A tryptophan, set beside a tyrosine on a short helix and close to an aspartate, is the most distinctive residue of the site studied here. The target is a DUF6876 domain-containing protein from Comamonadaceae, and the starting design is a 68-residue minibinder. Every structure and outcome described is computed, and none rests on a binding measurement.

Target sequence: MNDGHELLRNMQQFSGAEQLFRHGLVRDFNYTEGVRFFAQNAGGGAYWLLDILATEPAIRSLVLDEREGCGFASVRLKVTGSKAHLIVDDGNGNTKFRRFVDPTDCPERPKTKLDPEGVWLFFIESSQLGDGKLCMTMMWPSER

Starting binder sequence: MLSEEEKVKEFEEFLKKRGYVNPKVIEKYKENFLRFIQGDFKPKTSEEYLVLLLIKLHIKENPELYHN

Predicted complex (target, then binder):
């Protein structure tokens, strides 16, 4: 799906996630239906984004480390043309990870009056497994 | 059944399906995969550990291409 308007329209249908999916090999990284749709449909696919977020030590520390982290990450993906800037912060303006992706076929997020920045925004939160261990859950904002 | 070259090509297609489109990244990951096949891949950086993850995922999703 190469049209950012079409992608955004579809993403806006996701709310109150009912089902979680697990990363194929990173067993403590989960994601919602909305994130799965993005991973399947943004350009030729955007599982590369999930792969980075699931494995990057700075992000894992931010979300999973009970002493040094805060159990939360804000994920911003700004796409301009074929270039993307990935920024992960703690929700308080402290950037913990950044990466340039060039090229990408992920479409630009269209700007709207309600979202003038035109940035794909996701959240990652810690949650407890049945054994009390923490895991990561990536979500679209309306699925929080 | 597949030659090393054919396995590397299958890995390249796997990467593209996941949305990896940067040709420099693809060629670097293919080179790491070839070294993995030859038993000579020792990941050291976080990117190289990501490549190992992708290799394991590729094999897990395509067991018919790999005998085990």
């Amino acid at each position: 799906m190469n049209d950012g308007h079409e992608l955004l329209r579809n993403m806006q249908q996701f709310s109150g996630a009912e089902q979680l999916f697990r990363h194929g090999l990173v067993r403590d990284f989960n994601y919602t239906e909305g994130v799965r749709f993005f991973a399947q449909n943004a350009g030729g696919g955007a599982y590369w984004l999930l792969d980075i977020l699931a494995t990057e030590p700075a992000i894992r520390s931010l979300v999973l480390d009970e002493r040094e982290g805060c159990g939360f990450a804000s994920v911003r993906l700004k796409v301009t043309g074929s270039k993307a800037h990935l920024i992960v912060d703690d929700g308080n303006g402290n950037t913990k990870f950044r990466r340039f992706v060039d090229p990408t076929d992920c479409p630009e997020r269209p700007k709207t009056k309600l979202d003038p920045e035109g940035v794909w925004l996701f959240f990652i939160e810690s949650s407890q497994l049945g054994d009390g261990k923490l895991c990561m859950t990536m979500m679209w904002p309306s699925e929080r | 059944m597949l030659s090393e070259e054919e396995k590397v090509k299958e890995f390249e297609e796997f990467l593209k399906k996941r949305g990896y489109v940067n040709p420099k990244v693809i060629e670097k990951y293919k080179e790491n995969f070839l070294r993995f096949i030859q038993g000579d891949f020792k990941p050291k950086t976080s990117e190289e550990y990501l490549v190992l993850l992708l290799i394991k995922l590729h094999i897990k999703e395509n067991p018919e291409l790999y005998h085990n």

In the starting model, binder Arg18 and Tyr20 meet the target helix carrying Tyr47, Trp48 and Asp51. Binder residues 21 to 23 lie against the target loop from Asp102 to Thr104, and the binder's third helix runs past the target loop from Gly24 to Val26. Each variant is compared with the parent sequence, meaning the best design up to that point. Replacements always refer to the binder.

Lys16Leu/Leu54Glu replaces a first-helix lysine that grazes target Gly44 and a third-helix leucine that grazes target Asp51. According to the prediction, this variant binds worse than the parent sequence. It has no reliable docked position. A glutamate near Asp51 could be repelled, although the two replacements cannot be judged separately.

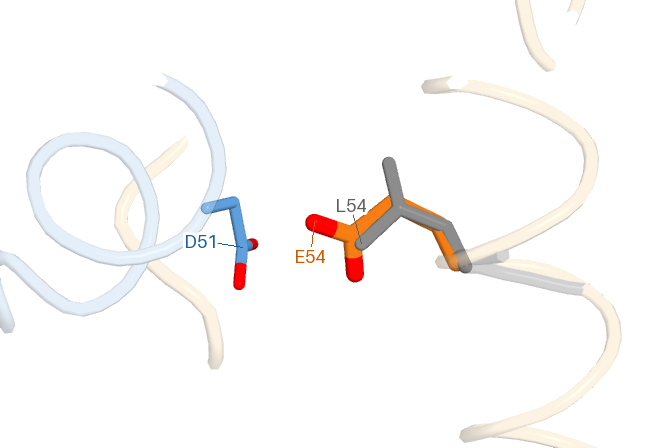
Leu54Glu near target Asp51, with the variant laid onto the earlier pose and the old side chain in gray, the new one in orange and target residues in blue. The close-ups each come from a single predicted structure, whose polar contacts are dashed; the description keeps to bonds found in a majority of the models.

Asn22Asp/Leu50Ile alters a loop asparagine that hydrogen-bonds to the backbone of target Asp102 and rests against Asp102 and Pro103, along with a third-helix leucine lying on target Asp51. With this pair, predicted binding holds roughly steady, and the parent is kept. Asp22 retains only the Pro103 contact, Ile50 brushes target Thr55, and binder Lys60 is no longer near the like charge of target Arg27. Small losses and gains may cancel.

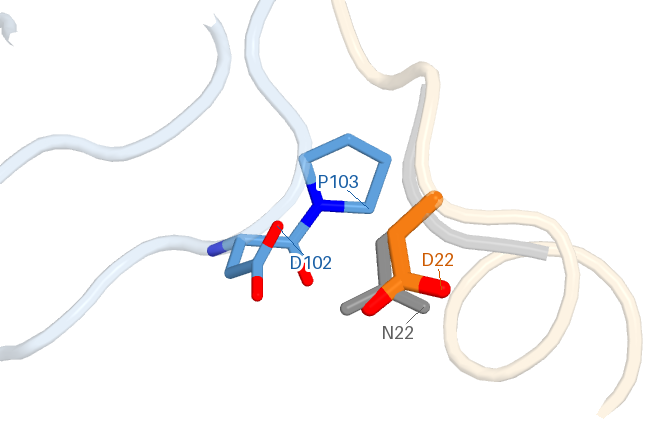
Asn22Asp beside target Asp102 and Pro103.

Leu54Lys/Lys60Thr changes the leucine bordering target Asp51 and a third-helix lysine that hydrogen-bonds to the backbone of target Gly24. The pair is of interest because it impairs predicted binding. The model finds no dependable arrangement, even though Lys54 might have complemented Asp51. Threonine may be too short to reach Gly24, or position 54 may tolerate charge poorly.

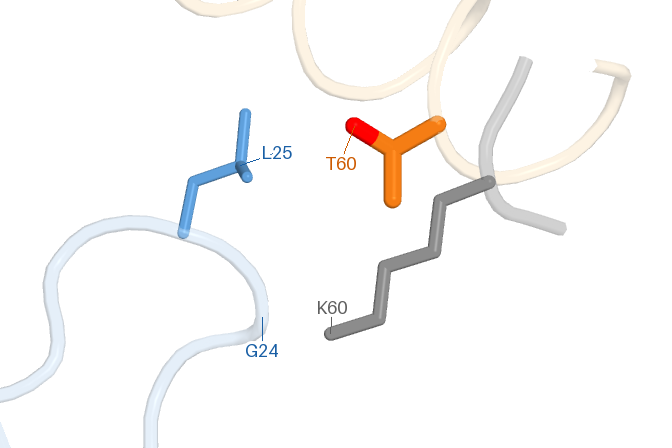
Lys60Thr beside target Gly24 and Leu25.

Arg18Phe replaces a first-helix arginine that forms a salt bridge with target Asp51, lies against Tyr47 and makes backbone-to-backbone hydrogen bonds with Tyr47 and Trp48. Bearing this replacement, the binder is expected to bind less strongly. Its placement on the target becomes uncertain. Phenylalanine could keep the backbone bonds in principle, so the missing charge pair is a likely cause.

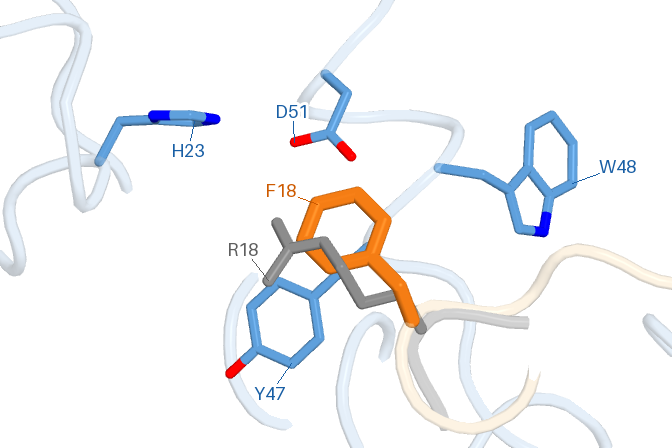
Arg18Phe laid onto the earlier pose, among target His23, Tyr47, Trp48 and Asp51.

Asn22Leu removes the amide of the residue bonded to the backbone of target Asp102. The prediction has this variant binding worse than the parent sequence. No convincing complex emerges. Leucine is similar in size but has no polar group, and it presumably offers too little packing to make up for the hydrogen bond.

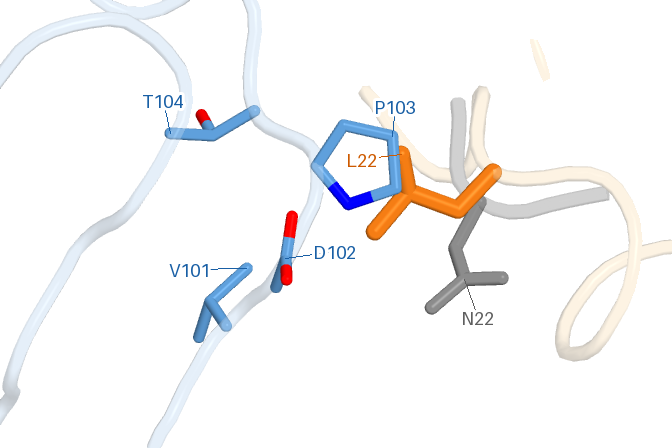
Asn22Leu laid onto the earlier pose, next to target Val101, Asp102, Pro103 and Thr104.

Asn22Tyr puts an aromatic ring at the same position, where asparagine meets target Asp102 and Pro103. With tyrosine, predicted binding weakens. The binder again lacks a well-defined position. The hydroxyl lies much farther from the main chain than the amide does and probably cannot stand in for it.

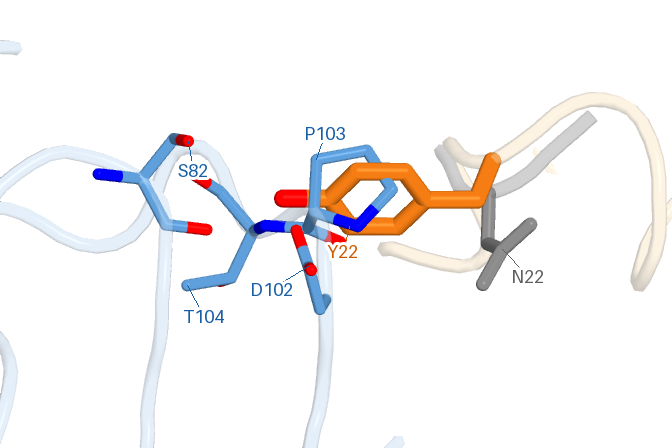
Asn22Tyr laid onto the earlier pose, near target Ser82, Asp102, Pro103 and Thr104.

Arg18Gln/Leu53Glu replaces the arginine paired with target Asp51 and a third-helix leucine resting on target Leu25 and Val26. This combination is notable for lowering predicted binding. The docking is too uncertain to assign contacts. Glutamine cannot form the salt bridge, and glutamate brings charge to a nonpolar patch, so either could be responsible.

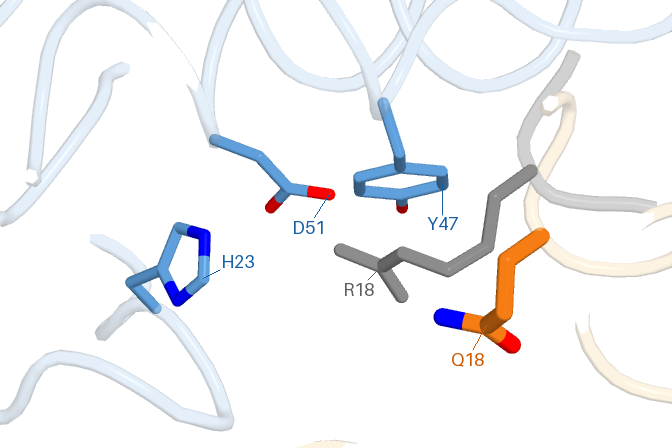
Arg18Gln with target His23, Tyr47 and Asp51.

Leu53Met/Leu54Ile exchanges the leucine on target Leu25 and Val26 and its neighbor at the edge of Asp51. Carrying both replacements, the binder has about the same predicted strength, and the parent stays. Met53 reaches target His23, Leu25, Asp51 and Thr55 but leaves Val26, while Ile54 still only skims Asp51. Both positions appear to accept other aliphatic side chains, though the wider reach brings no evident gain.

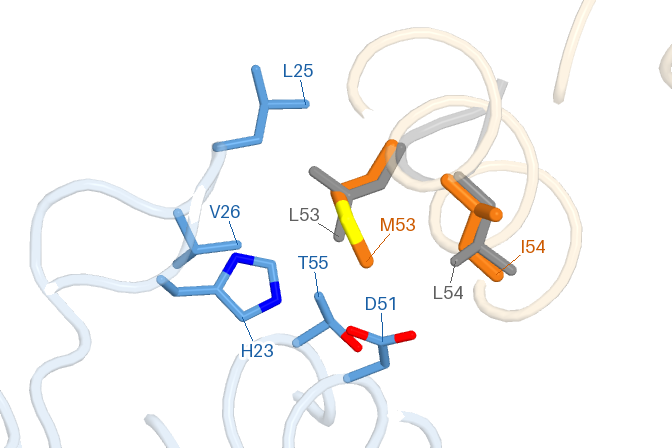
Leu53Met/Leu54Ile among target His23, Leu25, Val26, Asp51 and Thr55.

Leu53Phe enlarges the side chain that sits on target Leu25 and Val26. According to the prediction, the variant binds worse than the parent sequence. The model cannot place it with confidence. A rigid ring may crowd a space to which flexible methionine can adapt, suggesting that nonpolar character alone is insufficient.

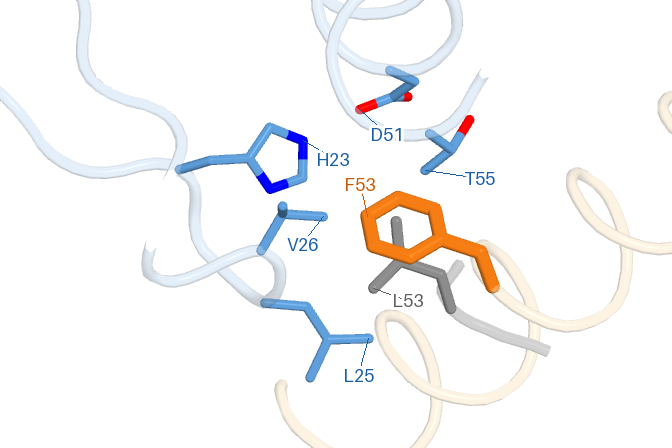
Leu53Phe among target His23, Leu25, Val26, Asp51 and Thr55.

Asn22Phe/Leu57Gln changes the asparagine bonded to target Asp102 and a third-helix leucine that covers target Gly24. With these replacements, computed binding is essentially level, and neither is carried forward. Phe22 lies against target Trp48, Val101, Pro103 and Thr104, and Gln57 against Leu25. Binder Ser46 gains contact with target Pro57, while Leu53 leaves Val26 and Lys60 loses its bond to Gly24. Broad ring packing may offset the lost hydrogen bonds, but the contacts do not explain why tyrosine fares differently, and Gln57 may contribute.

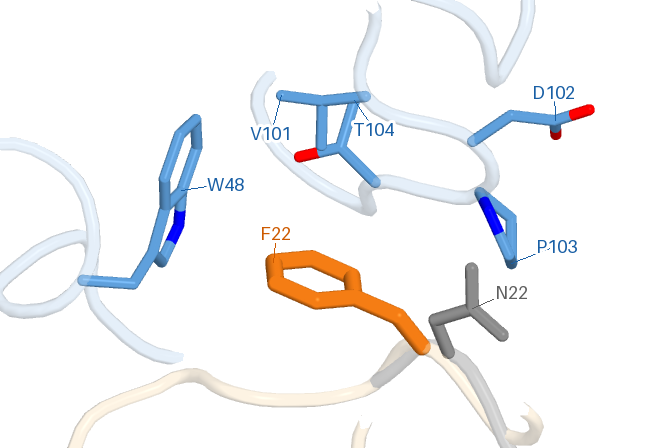
Asn22Phe with target Trp48, Val101, Asp102, Pro103 and Thr104.

Arg18Met/Asn22Arg replaces both the partner of target Asp51 and the residue bonded to target Asp102. The variant merits attention because it reduces predicted binding. It settles into no trustworthy pose. Methionine mimics the aliphatic stem of arginine without its charge, consistent with a need for the salt bridge, although Arg22 could also be at fault.

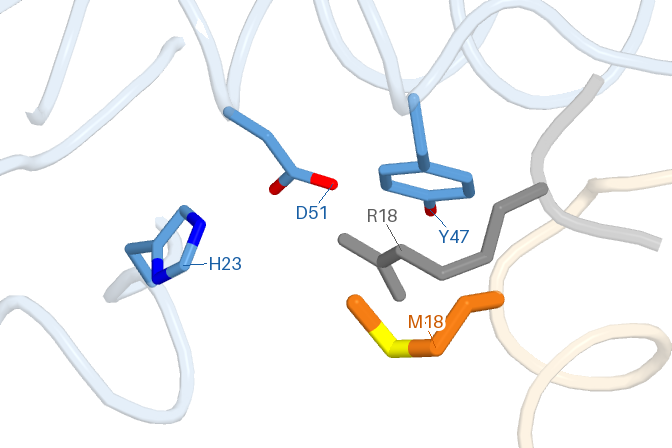
Arg18Met with target His23, Tyr47 and Asp51.

Glu47Asp shortens an acidic residue early in the third helix that has no persistent contact with the target. Bearing this replacement, the binder is predicted to bind far more strongly, and the variant becomes the parent sequence. Asp47 forms a salt bridge with Arg99, on a target strand. Since the charge is unchanged, the gain probably comes from geometry, with the shorter, less mobile side chain holding its carboxylate where the arginine can meet it.

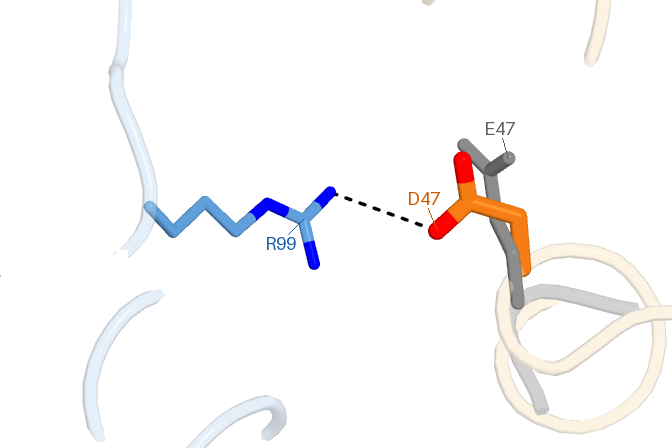
Glu47Asp and target Arg99.

Leu54Arg/Leu57Gln alters the leucine bordering target Asp51 and the leucine that, in the new parent, lies on target Gly24 and Leu25. The prediction puts this variant far below the parent sequence in binding. No credible bound arrangement remains. Gln57 was tolerated in a different background, which casts suspicion on Arg54. Every variant with a charge at position 54 fares worse, but each also carries a second replacement.

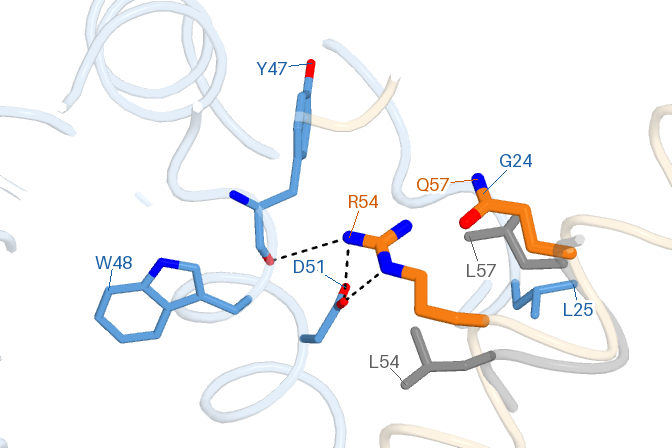
Leu54Arg/Leu57Gln with target Gly24, Leu25, Tyr47, Trp48 and Asp51.

Lys60Glu reverses the charge of the residue hydrogen-bonded to the backbone of target Gly24. With glutamate, predicted binding weakens sharply. Glu60 makes only glancing contact with Gly24 and Leu25. Lysine can donate a hydrogen bond to a backbone carbonyl, whereas a carboxylate cannot and may be repelled. Asn22Phe/Leu57Gln lost the same bond at no net cost, so the negative charge probably adds to the damage.

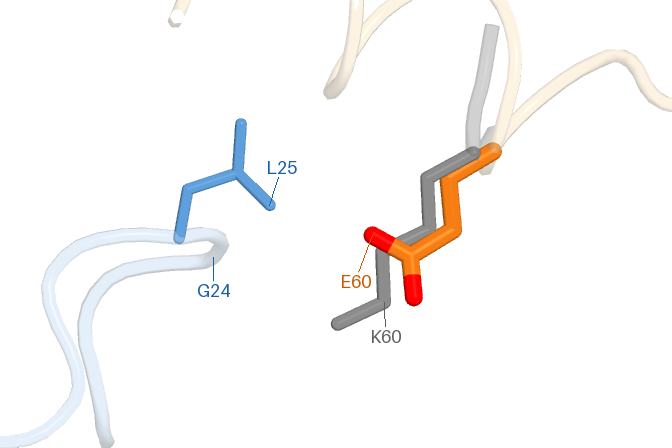
Lys60Glu beside target Gly24 and Leu25.

Leu53Val/Leu65Phe changes the leucine on target Leu25 and Val26 and a leucine in the C-terminal loop that has no lasting target contact. The pair is worth noting because it greatly improves predicted binding, and both replacements enter the parent sequence. Val53 rests on target Leu25 and Thr55, Phe65 makes no steady contact, and binder Val21 loses touch with target Pro103. Compact valine may let the helix seat better, but an indirect effect of Phe65 cannot be excluded.

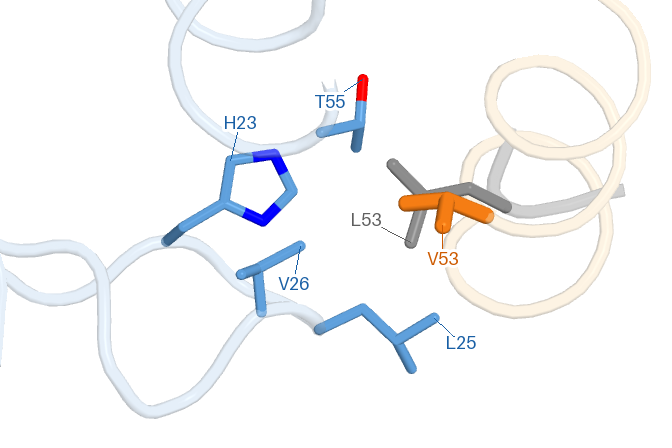
Leu53Val among target His23, Leu25, Val26 and Thr55.

Val21Leu/Tyr49Leu replaces a loop valine lying on target Thr104 and a third-helix tyrosine without a stable target contact. With both leucines, the binder is expected to bind more strongly, and this variant becomes the parent sequence. Leu21 spans target Thr104 and Asp105, while Leu49 just reaches Pro57. Elsewhere, binder Tyr29 gains a hydrogen bond to target Arg99, Tyr20 packs against Asp51, and Val53 picks up Val26. The benefit may reflect a better overall fit and cannot be assigned to either replacement alone.

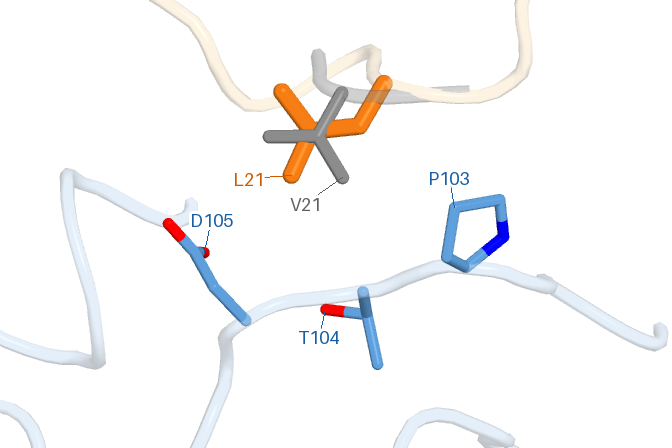
Val21Leu along target Pro103, Thr104 and Asp105.

The best design overall carries Val21Leu/Glu47Asp/Tyr49Leu/Leu53Val/Leu65Phe. Its predicted binding is far better than that of the starting design, and its interface is modelled with confidence.

Final binder sequence: MLSEEEKVKEFEEFLKKRGYLNPKVIEKYKENFLRFIQGDFKPKTSDELLVLVLIKLHIKENPEFYHN

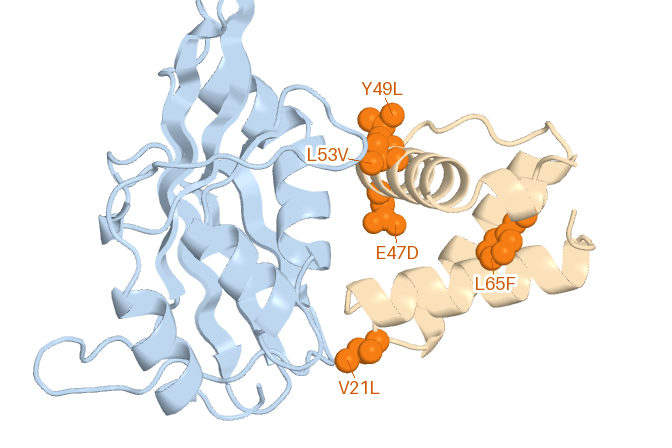
The whole final complex, with the target in pale blue, the binder in pale orange and the side chains that differ from the start as orange spheres.

The predictions favor a binder that answers two target charges. Target Asp51 is met by binder Arg18, supported by a hydrogen bond from Tyr20, which also lies against Trp48. Target Arg99 is met by binder Asp47, clearly preferred over glutamate, and by Tyr29. At the target's Gly24 to Val26 loop, the favored arrangement has a modest aliphatic side chain at binder position 53, with Leu57 alongside and Lys60 bonding to the backbone. At the Asp102 to Asp105 loop, it has binder Leu21 and Asn22, although aspartate and phenylalanine at 22 are each tolerated in a paired variant.

The predictions disfavor uncharged replacements for binder Arg18, leucine or tyrosine at 22, phenylalanine at 53 and glutamate at 60. On less direct evidence, they also favor keeping positions 53 and 54 free of charge.